The antibody Fv covers a surface of helices, strands and loops on an ArsR/SmtB family transcription factor from an unclassified Paraflavitalea. The light chain faces a cluster of basic side chains, while the heavy chain lies across the strands and reaches a tyrosine on a neighbouring helix. All structures and effects on binding described here are computed, not measured.

Target, possibly one domain of the protein: MRRDVYQAIADPTRRQIIALLSQQTLSLNGVAEHFSVSRPAISRHIKILRQCGLIRIRQQGRERYCEASLYPLQQVVDWAGQYNSNSADQVTPPSGFSPDLPLLLLLPES

Starting antibody: VH: EVQLVESGGGLVKPGGSLKLSCAASGFPLRLQGTSWVRQSPEKRLEWVAEVFAITGNTYYPDTLTGRFTISRDNAKNTLYLEMTSLRSEDTAMYYCASYLPLTDYWGQGTLVTVSA VL: DIVMTQSPSSLAVSVGEKVTMSCRSSQSLYYSSDDDNELAWFQQKPGQSPKMLIYWGSKRYSGVPDRFTGSGSGTDFTLTISSVQAEDLAVYYCKQDGDNQTFGGGTKLEIK

Predicted structure:
Amino acid sequence: MRRDVYQAIADPTRRQIIALLSQQTLSLNGVAEHFSVSRPAISRHIKILRQCGLIRIRQQGRERYCEASLYPLQQVVDWAGQYNSNSADQVTPPSGFSPDLPLLLLLPES
Amino acid sequence: EVQLVESGGGLVKPGGSLKLSCAASGFPLRLQGTSWVRQSPEKRLEWVAEVFAITGNTYYPDTLTGRFTISRDNAKNTLYLEMTSLRSEDTAMYYCASYLPLTDYWGQGTLVTVSA
Amino acid sequence: DIVMTQSPSSLAVSVGEKVTMSCRSSQSLYYSSDDDNELAWFQQKPGQSPKMLIYWGSKRYSGVPDRFTGSGSGTDFTLTISSVQAEDLAVYYCKQDGDNQTFGGGTKLEIK
């Protein structure tokens, strides 16, 4: 199942990967060199970020390169921004979002 | 609302040059990769160029390397395609498009006709 | 470049019928590092720009009706429309972006 953007950015390592890839395009090995966690853990983080659209992977020669593709963060910006508006703008949250829904999205289906 | 609006198409003679523009609104071009895709009169689609989102790296198919240059002005939120040494087979509708997984945006196209 | 071959080039069906169209690549589009296929399907209605229907071989783009199904892996991919509607009149293109990007030649669907 595709992970949502909120779940993807909840992890501090994944936020650091996004920050790194916002400065340069790197192979999976290139990303892993910046972190002390295991190579399989970095690979799993990359997959989570890709599945929510925050990273694109592209073949160049023999290597697969990661690039930050951060437009999906717009939904997070919009969600948080509704709470910075005056009270008239905050009558209803954006479609499909509320402060309580992130907890429900993390629960397994019974 | 996201909009991509191409402009700069027209009639040009073989060997000529043309610069296309794509003005984007509701969608910062720096956040997601954007491409030029052309469609021939025979309705074949061909990817022509891409600029990556944040890094701004550019990519081209081998067949077009050296004749076409994609560029992006983040302050104007505008994508460009500079075409040189135009040939009759470059006649096509040129679309500005951002069609990465999970987000798919296309303009309406601008027509380029290369003929004597 | 990876060559994409679509078949048939055109077909005509009645509303409510099932349609299947094929896309074949000259090289595998499955990348184990990504654990997905780098294949998308696009629909282009008359007078309109293309729009994405399917990405990663089988995932429906947001808002695409359930009657559209992408399947296959590696080199052989299929787009199925389980019950064709009048508004499905279009040309359907597959596209790979495993190495550069290339489109198939399209399958034109007509409604009788």

Binder residues carry the prefix H: or L: and are numbered sequentially along each chain; target residues have no prefix. Initially, CDR-H1 gathers around Tyr71, CDR-H2 meets Arg56, Arg58 and Glu67, and acidic CDR-L1 residues pair with Lys47, Arg50 and Arg64. Each design is compared with the working design, the best one so far.

With H:Thr103Phe and L:Ser33Glu, the modelled interaction gets stronger. In CDR-H3, phenylalanine keeps the threonine's contact with Tyr71 and plausibly offers it a broader surface. The CDR-L1 glutamate adds negative charge near the basic cluster but only grazes Leu28 and Arg64. Elsewhere, L:Asp34 gains a salt bridge to Arg50 and L:Asp35 loses its bridge to Lys47. Both replacements enter the working design.

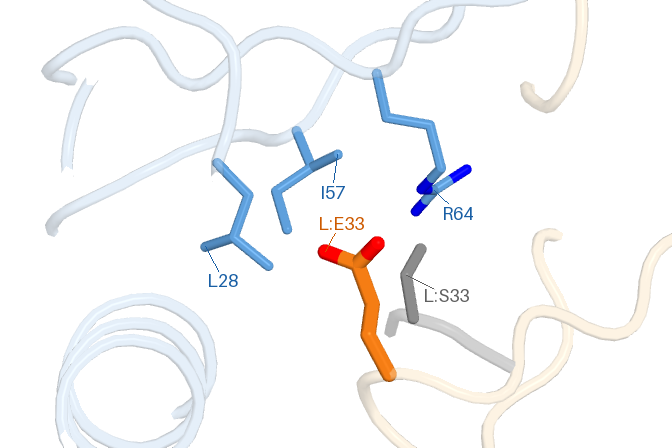
L:Ser33Glu near Leu28, Ile57 and Arg64, with the old side chain in gray, the new one in orange and target residues in blue. Dashes in these pictures mark polar contacts in a single prediction; the text goes by what most predictions agree on, which may be fewer bonds.

H:Tyr59Pro with H:Leu102Val is predicted to be harmful. The CDR-H2 tyrosine rests against Arg58 and hydrogen-bonds to Glu67, whereas proline makes no lasting contact, a likely source of the loss. In CDR-H3, valine retains the leucine's contact with Cys52 and adds Arg2 and Gly53. Neither is kept.

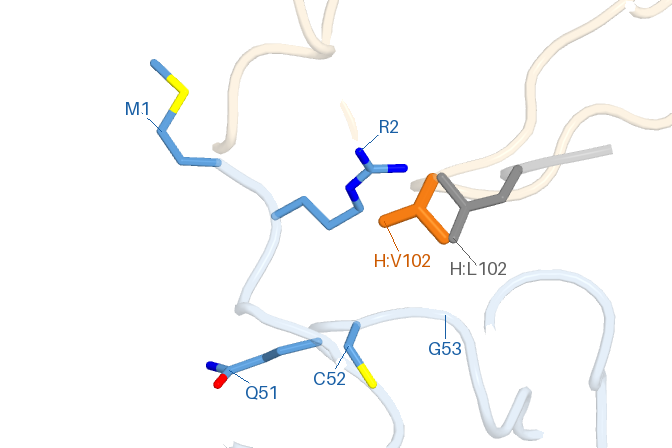
H:Leu102Val beside Arg2, Cys52 and Gly53.

Combining H:Leu102Ile and L:Gly98Ser makes the modelled interaction much weaker, and the pair is dropped. Isoleucine adds Gly53 to the Cys52 contact, and the CDR-L3 serine forms a backbone hydrogen bond with Gln59, which glycine only brushes. These gains do not explain the result; lost glycine flexibility or branching close to the backbone at H:102 might.

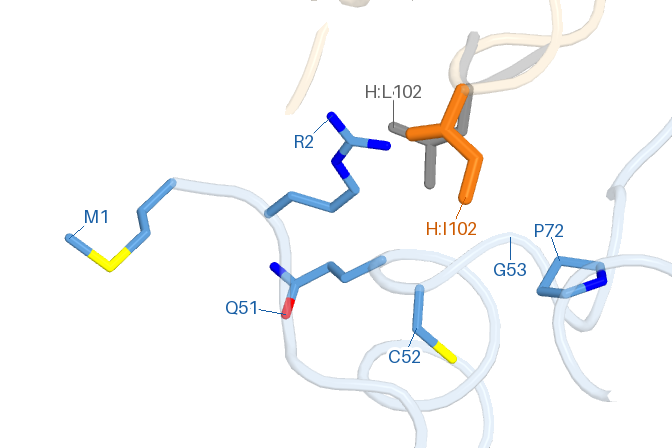
H:Leu102Ile beside Cys52 and Gly53.

H:Ala53Gly and H:Leu100Val together are predicted to be helpful and are carried forward. Like alanine, the CDR-H2 glycine hardly touches the target, and the CDR-H3 valine gives up the leucine's contact with Arg56. H:Phe52 gains Ser69 and L:Asp99 gains Gln59, although salt bridges to Arg56 and Arg58 disappear. Smaller side chains may let the loops settle better, but the contacts give no clear cause.

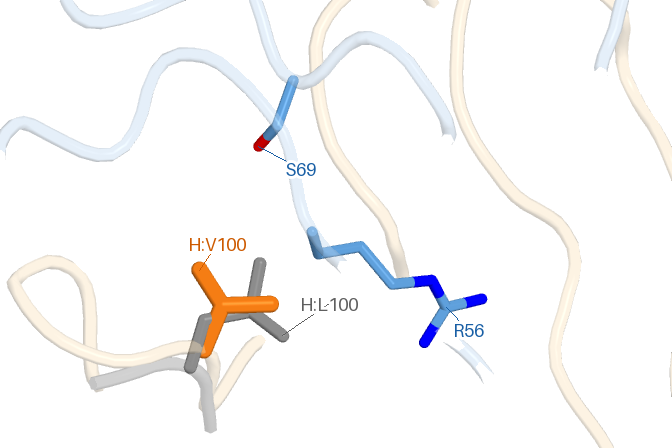
H:Leu100Val near Arg56 and Ser69.

L:Asp99Asn with L:Asn100Ser leaves the modelled interaction about the same. The aspartate's packing against Gln59 becomes a glancing contact along Gln59 to Gly61, and serine loses the faint touch that L:Asn100 has on Gln59. These CDR-L3 side chains appear peripheral, and the working design stays.

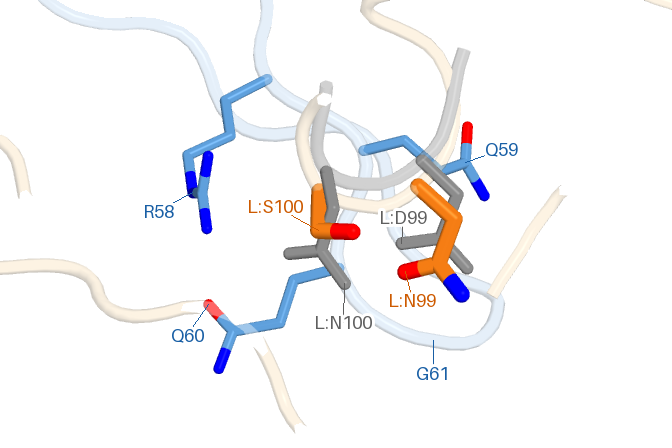
L:Asp99Asn and L:Asn100Ser near Arg58, Gln59, Gln60 and Gly61.

The pair H:Leu102Gln and L:Tyr31Glu is predicted to be harmless but brings no gain, so it is not adopted. Glutamine trades packing on Cys52 for hydrogen bonds to the backbone of Gln51 and Gly53. The CDR-L1 glutamate lies against Arg64, as tyrosine does, and adds a salt bridge. However, L:Glu38 loses its bridge to that arginine, so one acid may simply displace another.

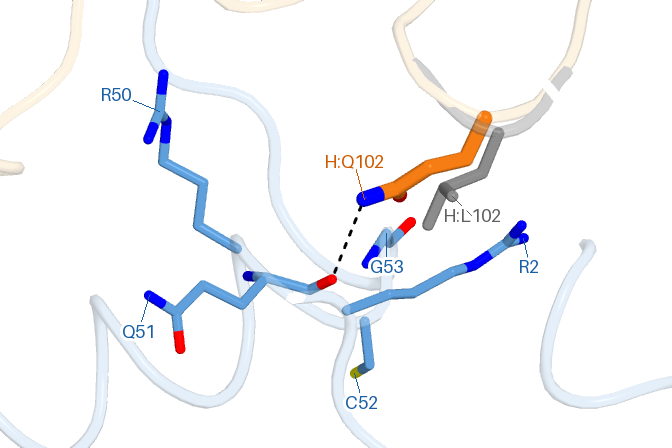
H:Leu102Gln beside Arg2, Gln51, Cys52 and Gly53.

H:Thr55Val and L:Asp36Tyr strengthen the modelled interaction, and both join the working design. Valine, similar to threonine in shape but nonpolar, extends the CDR-H2 contact from Gln24 to Gln23. The CDR-L1 tyrosine packs against Arg50 in place of a salt bridge, and an aromatic ring can suit arginine's flat charged group. H:Asn57 also gains a hydrogen bond to Glu67, while L:Asp34 shifts from Arg64 toward Lys47. The benefit cannot be assigned to either replacement alone.

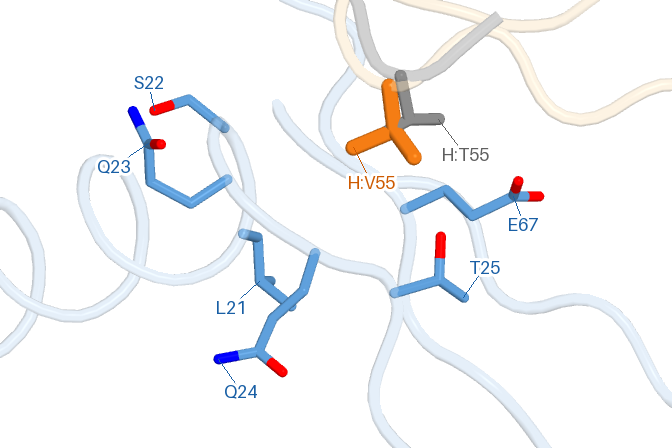
H:Thr55Val beside Gln23 and Gln24.

After L:Asp34Glu and L:Ser62Asp, the modelled interaction is essentially unchanged. The longer acid at L:34 leaves Lys47, reaches Ile57 and moves its salt bridge from Arg50 to Arg64, which L:Glu38 again releases. In CDR-L2, aspartate pairs with Arg2 where serine has no steady partner. The new charge pairs bring no net advantage and are not retained.

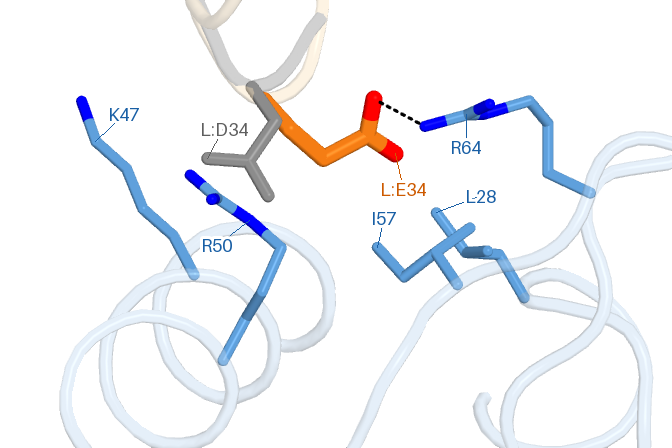
L:Asp34Glu among Lys47, Arg50, Ile57 and Arg64.

L:Asp34Tyr with L:Ser62Val is predicted to be neutral and is set aside. Tyrosine gives up the Arg50 salt bridge, lies against Leu28, Ile46, Lys47 and Ile57, and hydrogen-bonds to Ser43, perhaps an even exchange. Valine, like serine, stays clear of the target.

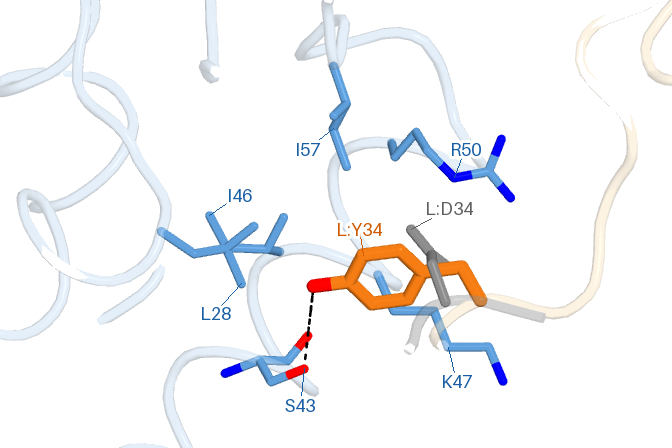
L:Asp34Tyr among Leu28, Ser43, Ile46, Lys47 and Ile57.

H:Asn57Gln and L:Asp34Gln make little difference to the modelled interaction, and the working design stands. The longer CDR-H2 amide loses the asparagine's hydrogen bonds to Thr25 and Glu67. Glutamine at L:34 exchanges the salt bridge for hydrogen bonds to Ser43 and Arg50 and packs against Lys47 and Ile57. The effects may offset each other, though L:34 seems to accept varied chemistry.

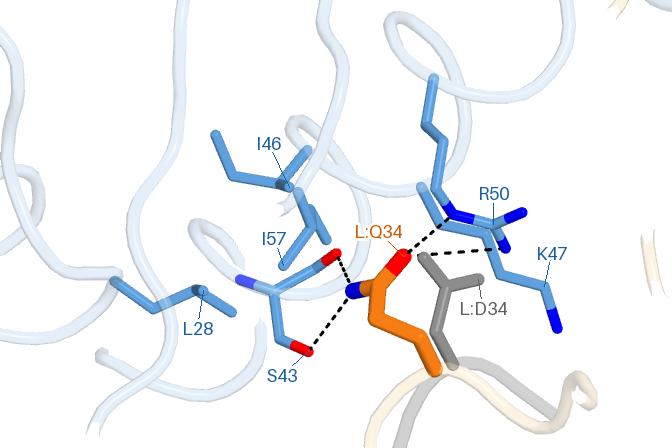
L:Asp34Gln among Ser43, Lys47, Arg50 and Ile57.

With H:Gly53Trp and L:Tyr31Ile, the modelled interaction becomes far weaker. Where glycine only skims Ala68, tryptophan presses against Leu21, Ser22, Ala68 and Leu70, and H:Asn57 loses its bond to Glu67, suggesting that the bulk disturbs CDR-H2. Isoleucine loses the tyrosine's packing on Ile57 and scarcely reaches Arg64. Either could be responsible, and both are discarded.

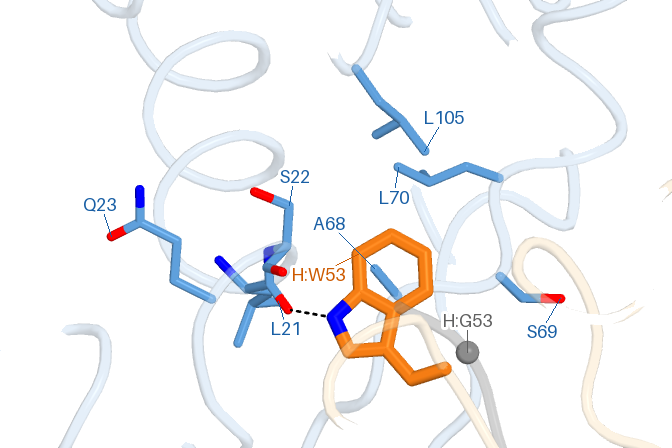
H:Gly53Trp against Leu21, Ser22, Ala68 and Leu70.

H:Leu102Phe with the reversion L:Tyr36Asp has no clear predicted effect and is not kept. Phenylalanine spreads beyond Cys52 to Arg2, Gln51 and Gly53, while aspartate replaces ring packing on Arg50 with the original salt bridge. Either the tyrosine is dispensable or the phenylalanine makes up for its loss.

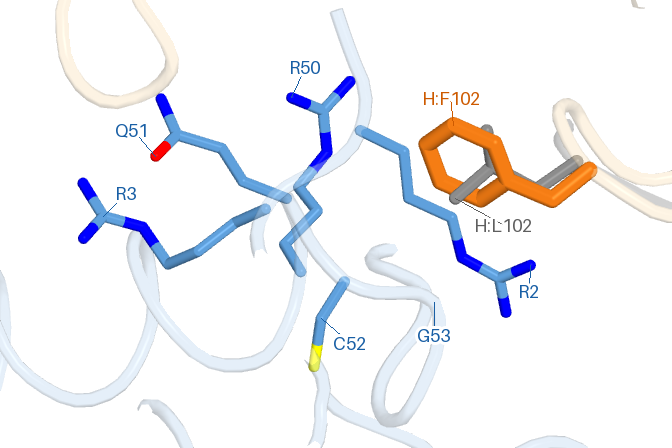
H:Leu102Phe beside Arg2, Gln51, Cys52 and Gly53.

H:Gln32Asn and H:Phe52His are predicted to be harmful, and neither is adopted. The shorter CDR-H1 amide loses the glutamine's hydrogen bond to Ser69 and its packing on Tyr71; H:Gly26, H:Pro28 and H:Leu31 also lose interactions with that tyrosine. Histidine keeps the phenylalanine's contacts with Arg56 and Glu67 but trades Ser69 for a bond to the Ala68 backbone. The looser hold on Tyr71 is a plausible cause.

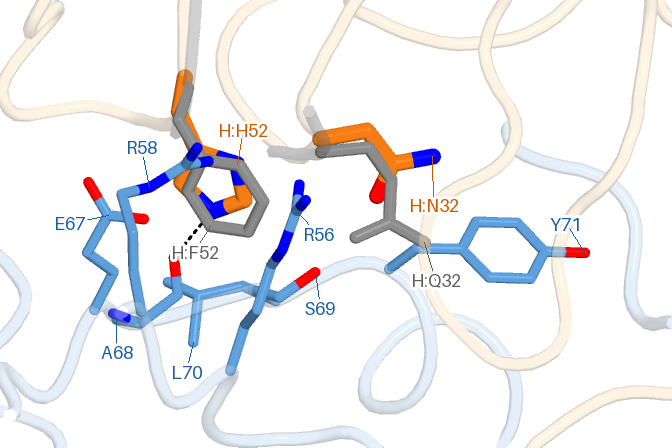
H:Phe52His and H:Gln32Asn near Arg56, Glu67, Ala68, Ser69 and Tyr71.

The modelled interaction weakens with H:Phe52Leu and L:Asn100Phe, so the working design is unchanged. Leucine keeps Glu67 but loses Arg56 and Ser69, while the new CDR-L3 ring, at a position previously out of contact, only brushes Gln59. H:Asn57 and H:Tyr59 lose their hydrogen bonds, and H:Glu50 regains Arg58 but sits close to the like-charged Glu67. The ring at H:52 may organize this polar network.

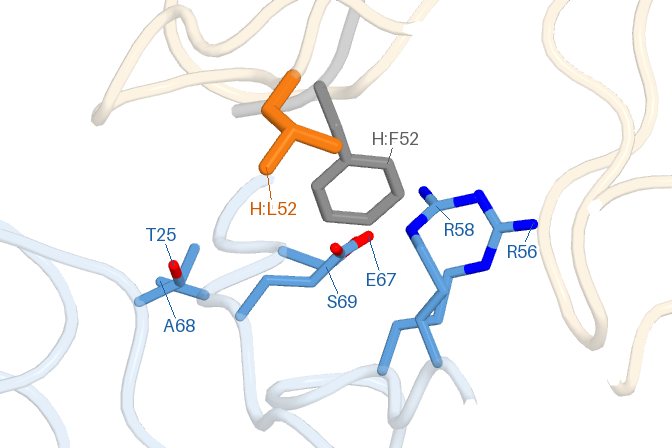
H:Phe52Leu near Arg56, Glu67 and Ser69.

Pairing H:Phe27Trp with H:Phe52Leu is predicted to be harmful, and both are dropped. Tryptophan keeps the phenylalanine's contact with Tyr71, but its CDR-H1 neighbours H:Gly26 and H:Pro28 lose theirs. Leucine again retains only Glu67, with the same close approach of like charges and loss of the H:Asn57 bond to Thr25. The repeated pattern implicates the leucine, although it is never tested alone.

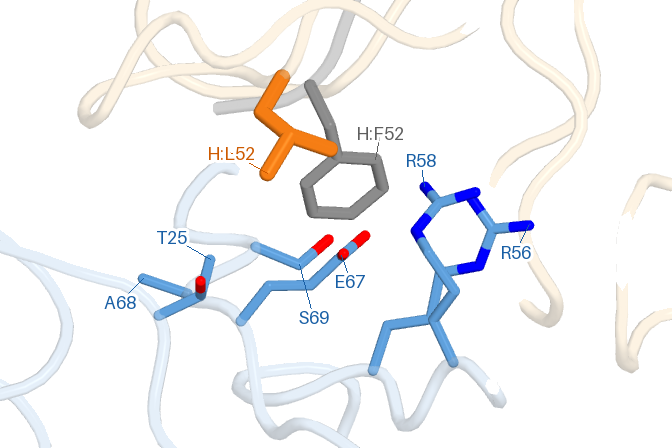
H:Phe52Leu near Thr25, Arg56, Glu67 and Ser69.

The best design overall carries H:Ala53Gly, H:Thr55Val, H:Leu100Val, H:Thr103Phe, L:Ser33Glu and L:Asp36Tyr. Its modelled interaction is far stronger than that of the starting antibody, and its interface is predicted with confidence. In this model, L:Glu33 forms a salt bridge to Arg39 and a hydrogen bond to Ser43.

Best design: VH: EVQLVESGGGLVKPGGSLKLSCAASGFPLRLQGTSWVRQSPEKRLEWVAEVFGIVGNTYYPDTLTGRFTISRDNAKNTLYLEMTSLRSEDTAMYYCASYVPLFDYWGQGTLVTVSA VL: DIVMTQSPSSLAVSVGEKVTMSCRSSQSLYYSEDDYNELAWFQQKPGQSPKMLIYWGSKRYSGVPDRFTGSGSGTDFTLTISSVQAEDLAVYYCKQDGDNQTFGGGTKLEIK

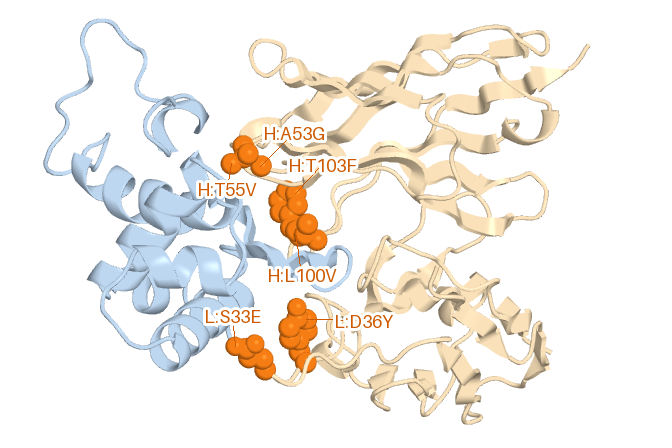
The whole final complex, with the target in pale blue, the binder in pale orange and side chains that differ from the start as orange spheres.

The predictions favor a binder that surrounds Tyr71 with H:Phe27, H:Pro28, H:Leu31, H:Gln32 and H:Phe103, reinforced by backbone hydrogen bonds. Across Arg56, Arg58 and Glu67, they favor aromatic rings at H:52 and H:59, with H:Glu50 and H:Asn57 as polar partners. Small residues at H:53 and H:100 and valine at H:55 accompany the gains. The basic cluster suits a mixture of acids, at L:33 and L:38, and tyrosines, at L:31 and L:36. Position L:34 accepts acidic, amide or aromatic side chains, and further salt bridges bring no evident benefit.

Because replacements are always paired, the warnings are inferences. The predictions argue against leucine or histidine at H:52, proline at H:59, tryptophan at H:53 or H:27, a shorter amide at H:32, isoleucine at L:31 and serine at L:98. At H:102, leucine, glutamine and phenylalanine appear acceptable, whereas the β-branched valine and isoleucine occur only in designs predicted to bind more weakly.